# Substitutions in a minibinder against a Sphingomonas DUF3489 protein

Target, a DUF3489 domain-containing protein from Sphingomonas: MTNPSTSTGTGKPTRKSKASKSPDASSRNGPADPKQPSKQDRLAAMLLRDDGATLDHMVESTGWLPHTVRAALTGLKKKGYGITSDKVDGLRTYRAVAPK

Starting binder, 84 residues: SNGGGEEISDEEAKVMIDGLEALEYINNVEDIIDATEILRVASRYLTKAKLRKLIAKLEEVAARLKAPPEVIAAIERAKREVLG

This is the structural model for those sequences.
């Protein structure tokens, strides 16, 4: 018996509250990229909003060429999105409806 | 924060190519013009066999939409540029 009582259980009751340190970070259990959604996914989200988006806004948000943004919209049509546009005072605004 | 180069990313190139694979979903003439521009930009990432197929699809779409002569000419110009 050396001197066990001296240690006195260093485990303070100061429960770090995170006894479970369980990472809610299990969030990557899905197929989603761990970094962030693709820029095309962000475009879809912008277009699903009531306000939609203009081409310039989409270019600014993605940093893509205007042609690339337009190609992305065509790709969204293939994925089942209902893509529409309308001119308001000469400014074309795009909107989307989610696929069924 | 930015830690990479400003080159065209794989994501951007894939989006352009995916858009070219979706040509049959084009329902207006403006999208045909956009597709000719995308063909020119993306041609360096595609084989000539693939480019021929995409151009044939684009010509078929243009015929279905009864595209005006200016649009047909734009398709022909893009075809000559990318196929050499």
């Amino acid at each position: 018996m050396t001197n066990p009582s001296t240690s006195t259980g260093t485990g303070k009751p100061t429960r770090k509250s995170k006894a479970s340190k369980s990472p809610d970070a299990s969030s990557r259990n899905g197929p989603a990229d761990p970094k962030q959604p693709s820029k095309q996914d962000r475009l879809a989200a912008m277009l699903l909003r009531d306000d939609g988006a203009t081409l310039d806004h989409m270019v600014e948000s993605t940093g893509w060429l205007p042609h690339t943004v337009r190609a992305a919209l065509t790709g969204l049509k293939k994925k089942g999105y209902g893509i529409t546009s309308d001119k308001v005072d000469g400014l074309r605004t795009y909107r989307a409806v989610a696929p069924k | 924060s930015n830690g990479g180069g400003e080159e065209i990313s794989d994501e951007e190139a894939k989006v352009m190519i995916d858009g070219l694979e979706a040509l049959e979903y084009i329902n207006n003439v403006e999208d045909i013009i956009d597709a000719t521009e995308i063909l020119r930009v993306a041609s360096r990432y595609l084989t000539k066999a693939k480019l021929r197929k995409l151009i044939a699809k684009l010509e078929e779409v243009a015929a279905r939409l009864k595209a005006p002569p200016e649009v047909i000419a734009a398709i022909e110009r893009a075809k000559r540029e990318v196929l050499g």

The target site comprised the helical residues K39, H67, T68, R70, A71, A72, T74, K77 and K78, with W64 and L65 in a loop. The binder met it with its first two helices. All structures and outcomes here reflect how a structure prediction model saw the interface, and none was measured in a laboratory. Each mutant was compared with the parent sequence, the best design up to that point.

## The two contacting helices

Changing V to I at position 41 was expected to make little difference, and was not kept. The binder's V41, in helix 2, had no stable contact, and the larger isoleucine only grazed target L65 and H67.

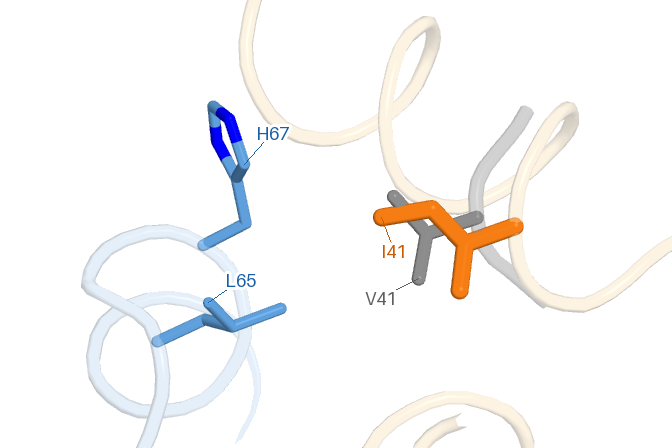
V to I at position 41 near target L65 and H67, with the old side chain gray, the new one orange and target residues blue. The close-ups each come from a single predicted structure, whose polar contacts are dashed; a bond that most other predictions lack is treated as absent in the text.

A to Y at position 22 was expected to hurt badly. The alanine in helix 1 had rested against target T74 and K78, whereas the mutant could not be placed reliably on the target. The space was probably too tight for an aromatic ring.

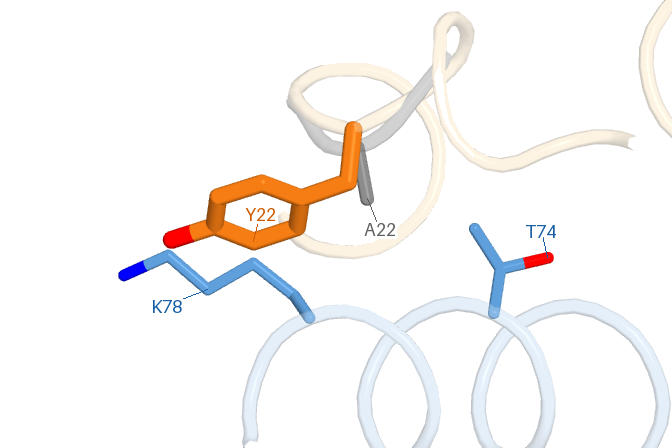
A to Y at position 22, with target T74 and K78.

One mutant combined E to M at position 12, A to T at 22 and D to E at 34, and was expected to hurt severely. No dependable binding mode emerged. The binder's E12 had hydrogen-bonded to target T68 and the L65 backbone, which methionine's side chain cannot do. However, the contacts of position 22 with target T74 and K78, and of position 34 with target R70, were also at stake.

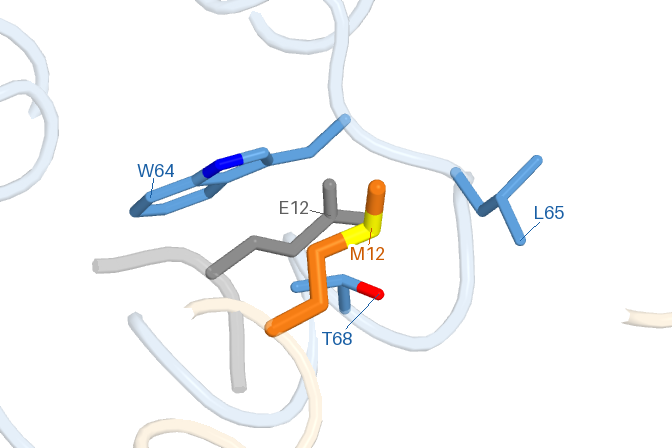
E to M at position 12, with target W64, L65 and T68.

Together, V to Q at position 15 and D to W at 31 were expected to hurt. The binder's V15 had sat among target W64, T68, A71 and A72; glutamine reached Q40 but left A71. Tryptophan lay against target L73, T74 and K77 but gave up the aspartate's salt bridge to K77. Either the polar group in a greasy patch or the lost charge pair could have been responsible.

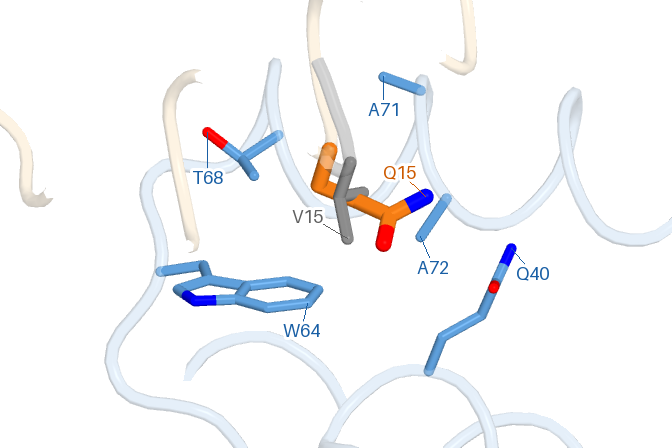
V to Q at position 15, with target Q40, W64, T68, A71 and A72.

D to Y at position 34 was expected to help greatly, and this mutant became the parent sequence. Tyrosine gave up the salt bridge to target R70 but still lay against it, and an aromatic ring plausibly suits arginine's flat, charged end. Elsewhere, the binder's E11 traded a hydrogen bond to the target K39 backbone for a salt bridge with K39 and a hydrogen bond to W64. The binder's M16 also reached target H67.

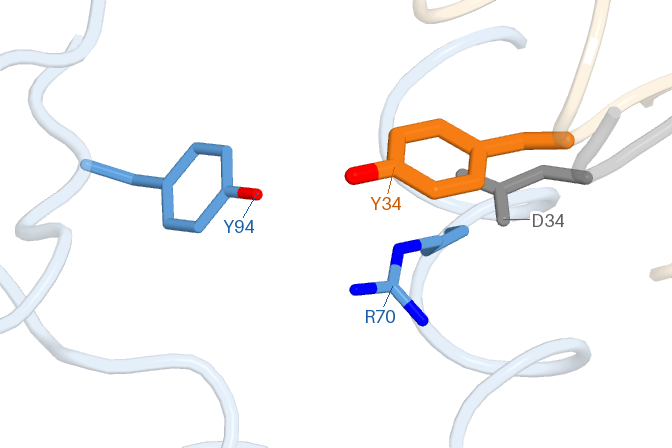
D to Y at position 34, with target R70 and Y94.

## Helix 3 and the rim of the site

No real change was expected from K to L at position 57, so the parent sequence stood. Neither side chain, in helix 3, made lasting contact with the target.

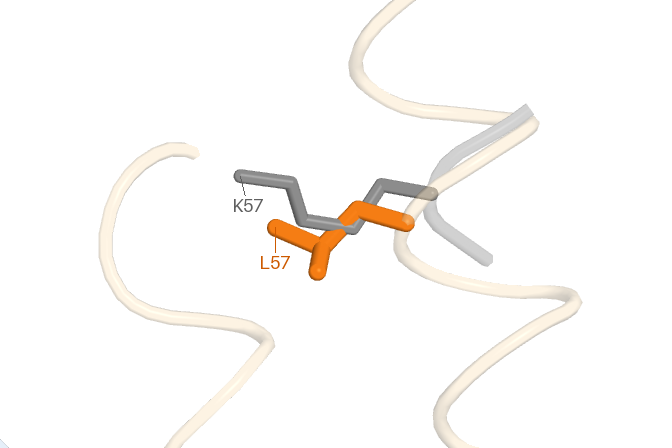
K to L at position 57, with no target residue close enough to draw.

E to D at position 30 was expected to be neutral and was left behind. The shorter acid, in helix 2, turned a glancing contact with target R92 into a salt bridge. Such pairs at an exposed rim may add little, because water competes for both charges.

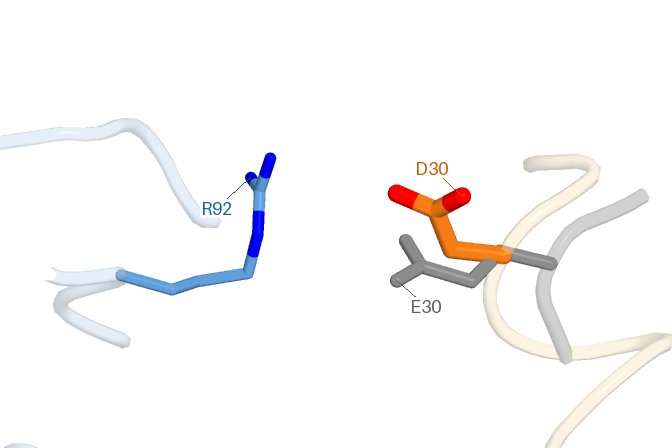
E to D at position 30, with target R92.

Pairing N to D at position 27 with V to I at 41 was expected to hurt considerably. In the loop after helix 1, a hydrogen bond to target K77 became a salt bridge, while position 41 loosened its contact with target H67. The binder's E11 reverted to its backbone hydrogen bond, and its M16 left target H67. Isoleucine 41 had been neutral alone, but in an earlier parent sequence, so the cause remained open.

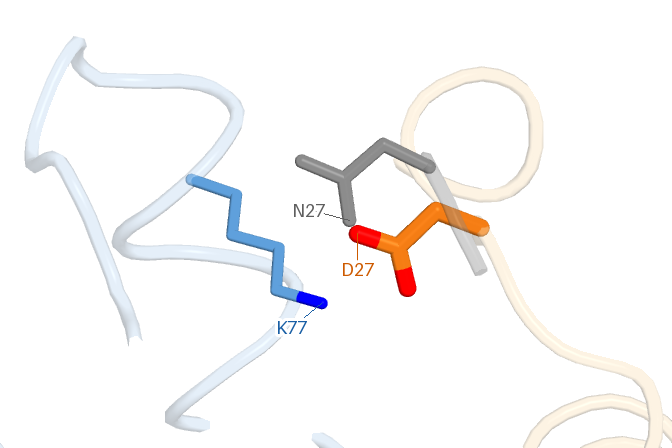
N to D at position 27, with target K77.

## The patch around target W64

I to T at position 8 with V to A at 15 was expected to hurt. The binder's loop lost a faint contact with target L65, and alanine 15 retained W64 but no longer reached T68, A71 or A72, suggesting an underfilled patch. The binder's E11 again lost its salt bridge to target K39 and its hydrogen bond to W64.

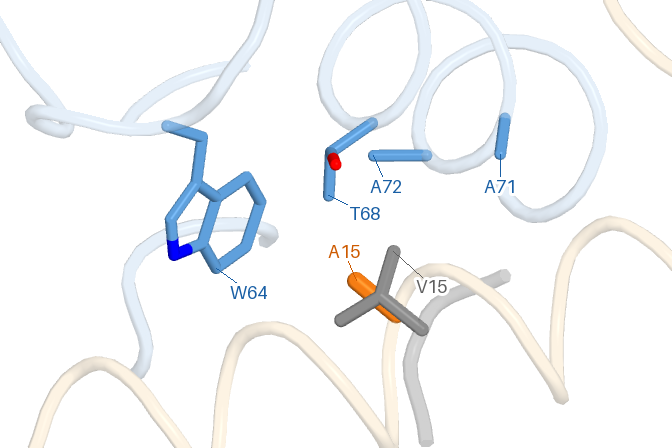
V to A at position 15, with target W64, T68, A71 and A72.

Three substitutions in helix 1, E to H at position 12, V to Y at 15 and E to W at 21, were expected to hurt heavily. The complex could not be modelled with confidence. Position 21 had only brushed target K78, so crowding at positions 12 and 15, both close against target W64 and T68, seemed the likelier cause.

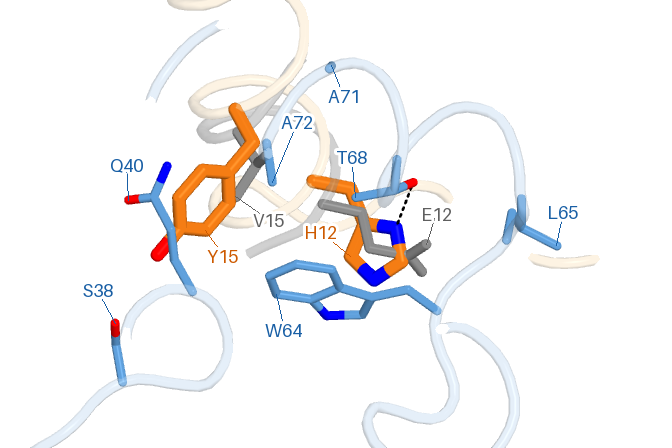
V to Y at position 15 and E to H at 12, with target S38, Q40, W64, L65, T68, A71 and A72.

## The N-terminal tail and other outlying positions

N to P at position 2 and G to S at 4 were jointly expected to help, and both entered the parent sequence. Neither tail position held a contact with the target before or after, so the contacts did not explain the gain.

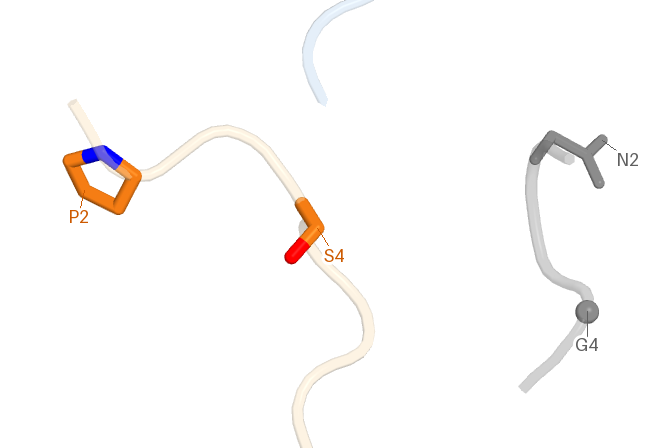
G to S at position 4 and N to P at 2, with the old binder laid onto the new pose and no target residue close enough to draw.

E to P at position 7 with I to Y at 72 was expected to leave binding much as it was, and was not adopted. These positions, in the tail and helix 4, made no persistent target contact in either form.

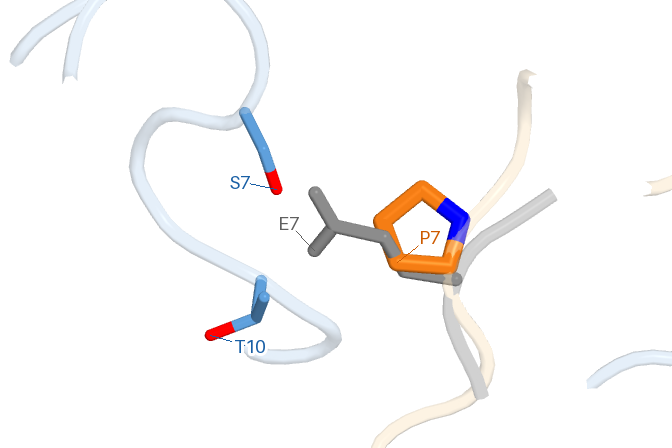
E to P at position 7, with the old binder laid onto the new pose, near target S7 and T10.

Combining S to N at position 1, N to D at 27 and E to R at 60 was expected to hurt markedly. Aspartate 27 again formed a salt bridge with target K77, and the other positions stayed clear of the target. The binder's E11 lost its salt bridge to target K39 and hydrogen bond to W64, and its V15 lost target A71. No single substitution could be tied to these distant changes.

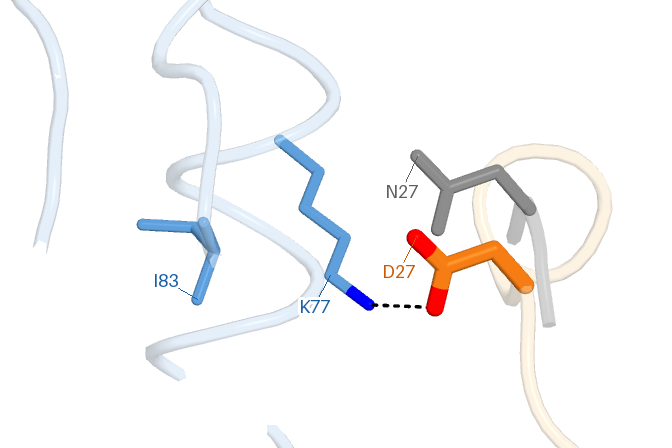
N to D at position 27, with target K77 and I83.

## Along helix 1 and the following loop

M to I at position 16 was expected to have little effect, and methionine stayed. Isoleucine still met target T68 and A71 but not H67, and the binder's V15 slipped off target A71. The position appeared to tolerate a branched hydrophobic side chain.

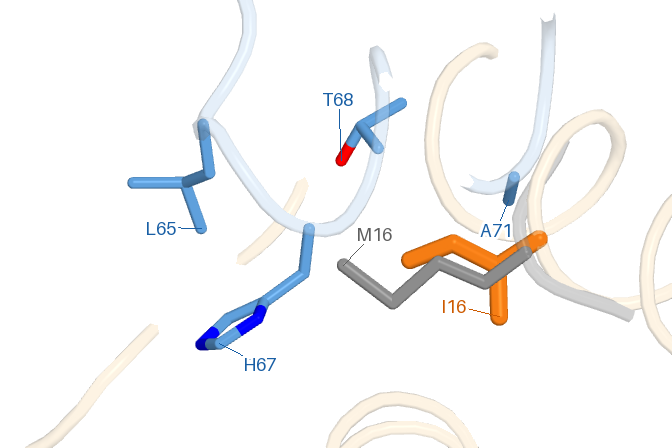
M to I at position 16, with target L65, H67, T68 and A71.

A mutant with E to Q at position 12, M to F at 16 and Y to K at 45 was expected to hurt substantially. Glutamine preserved the glutamate's contacts but not its charge, phenylalanine kept target H67 and T68 but lost A71, and loop position 45 remained out of contact. Once more the binder's E11 fell back to the target K39 backbone. Keeping the hydrogen bonds at position 12 was evidently not sufficient.

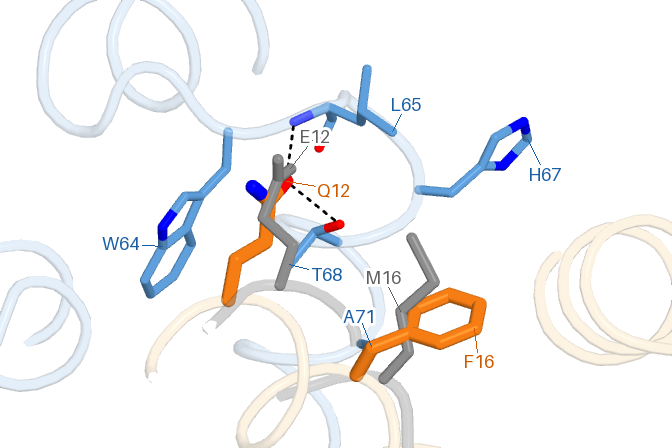
E to Q at position 12 and M to F at 16, with target W64, L65, H67, T68 and A71.

E to D at both positions 11 and 21, with I to R at 26, was expected to hurt sharply. Aspartate 11, perhaps too short, lost target K39 and only skimmed W64, while aspartate 21 lost a slight contact with target K78. Arginine 26 gained a hydrogen bond to target T74, but the binder shifted, separating its A22 from target T74 and its N27 from target K77.

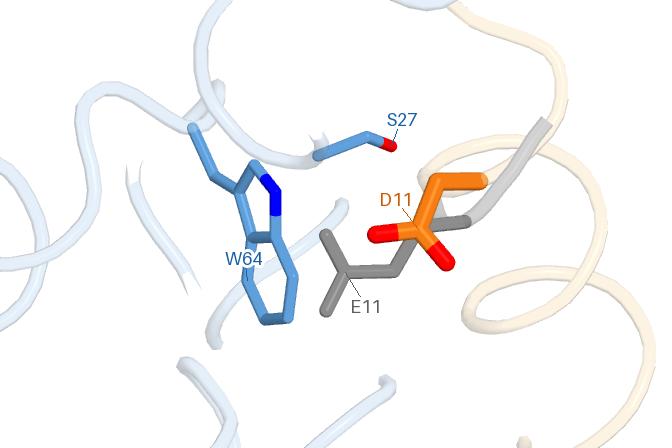
E to D at position 11, with the old binder laid onto the new pose, near target S27 and W64.

L to A at position 23, N to D at 27 and K to L at 57 were together expected to help, giving a new parent sequence. Alanine 23 lightly touched target T74, aspartate 27 formed its salt bridge with target K77, and position 57 stayed away from the interface. This time the binder's E11 kept its salt bridge. Since aspartate 27 had also appeared in two much poorer mutants, its charge pair alone could not account for the gain.

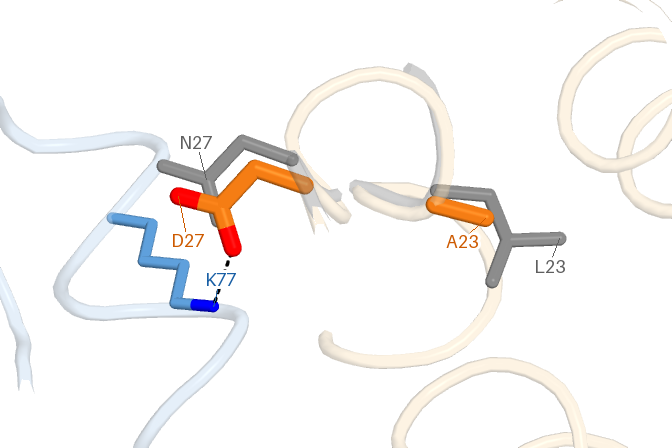
N to D at position 27 and L to A at 23, with target K77.

G to L at position 19 with A to D at 22 was expected to hurt a great deal. Leucine pressed against target A71 and T74, which glycine had scarcely met, and aspartate paired with target K78 but left T74. The binder's E11 gained contacts with target S38, yet its M16, Y25 and I38 lost target H67, K77 and A71, respectively. The added bulk may have wedged the helices away from the target.

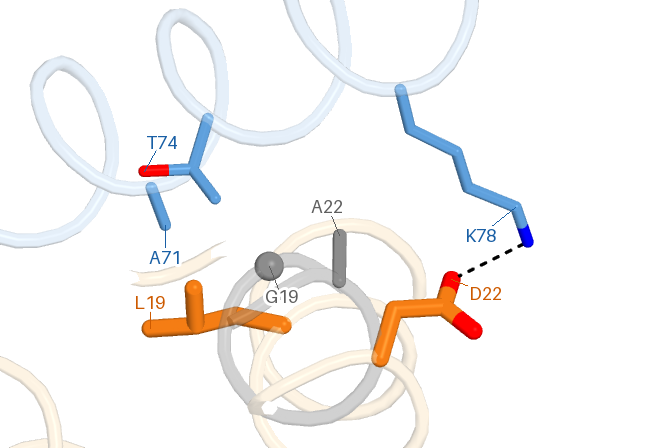
A to D at position 22 and G to L at 19, with target A71, T74 and K78.

## The resulting interface

The best design carried P2, S4, A23, D27, Y34 and L57. Its interface was modelled confidently, and it was expected to bind far better than the starting binder.

Final binder: SPGSGEEISDEEAKVMIDGLEAAEYIDNVEDIIYATEILRVASRYLTKAKLRKLIALLEEVAARLKAPPEVIAAIERAKREVLG

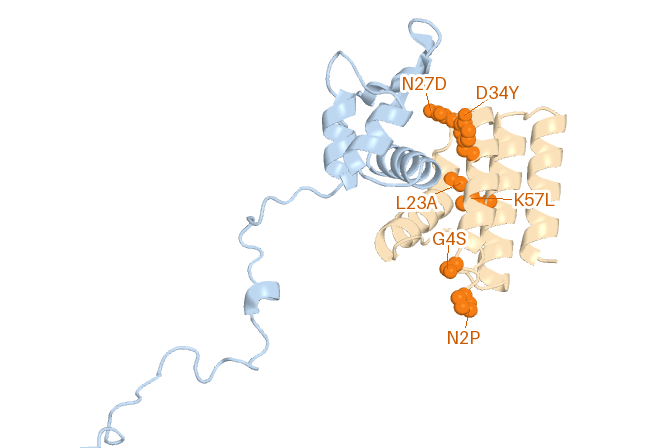
The whole final complex, with the target pale blue, the binder pale orange and side chains that differ from the start as orange spheres.

The predictions favored a binder with glutamate at position 11 to reach target K39, and glutamate at 12 to hydrogen-bond with target T68 and the L65 backbone. They favored valine at 15 in the patch around target W64, and methionine or isoleucine at 16 against target T68. Positions 19 and 22, facing target T74, appeared to need small side chains. Tyrosine at 34 against target R70 was the only substitution expected to help when tested alone. The binder's Y25, D27 and D31 gathered around target K77, while its E37 and I38 covered target H67.

The predictions argued against a large ring at position 22 and, less directly, against shortening position 11, replacing positions 12 or 15, or adding bulk at 19. Those latter substitutions were only tested in combination. An extra salt bridge was not reliably favorable, and mutants that broke the one between binder E11 and target K39 consistently fared worse.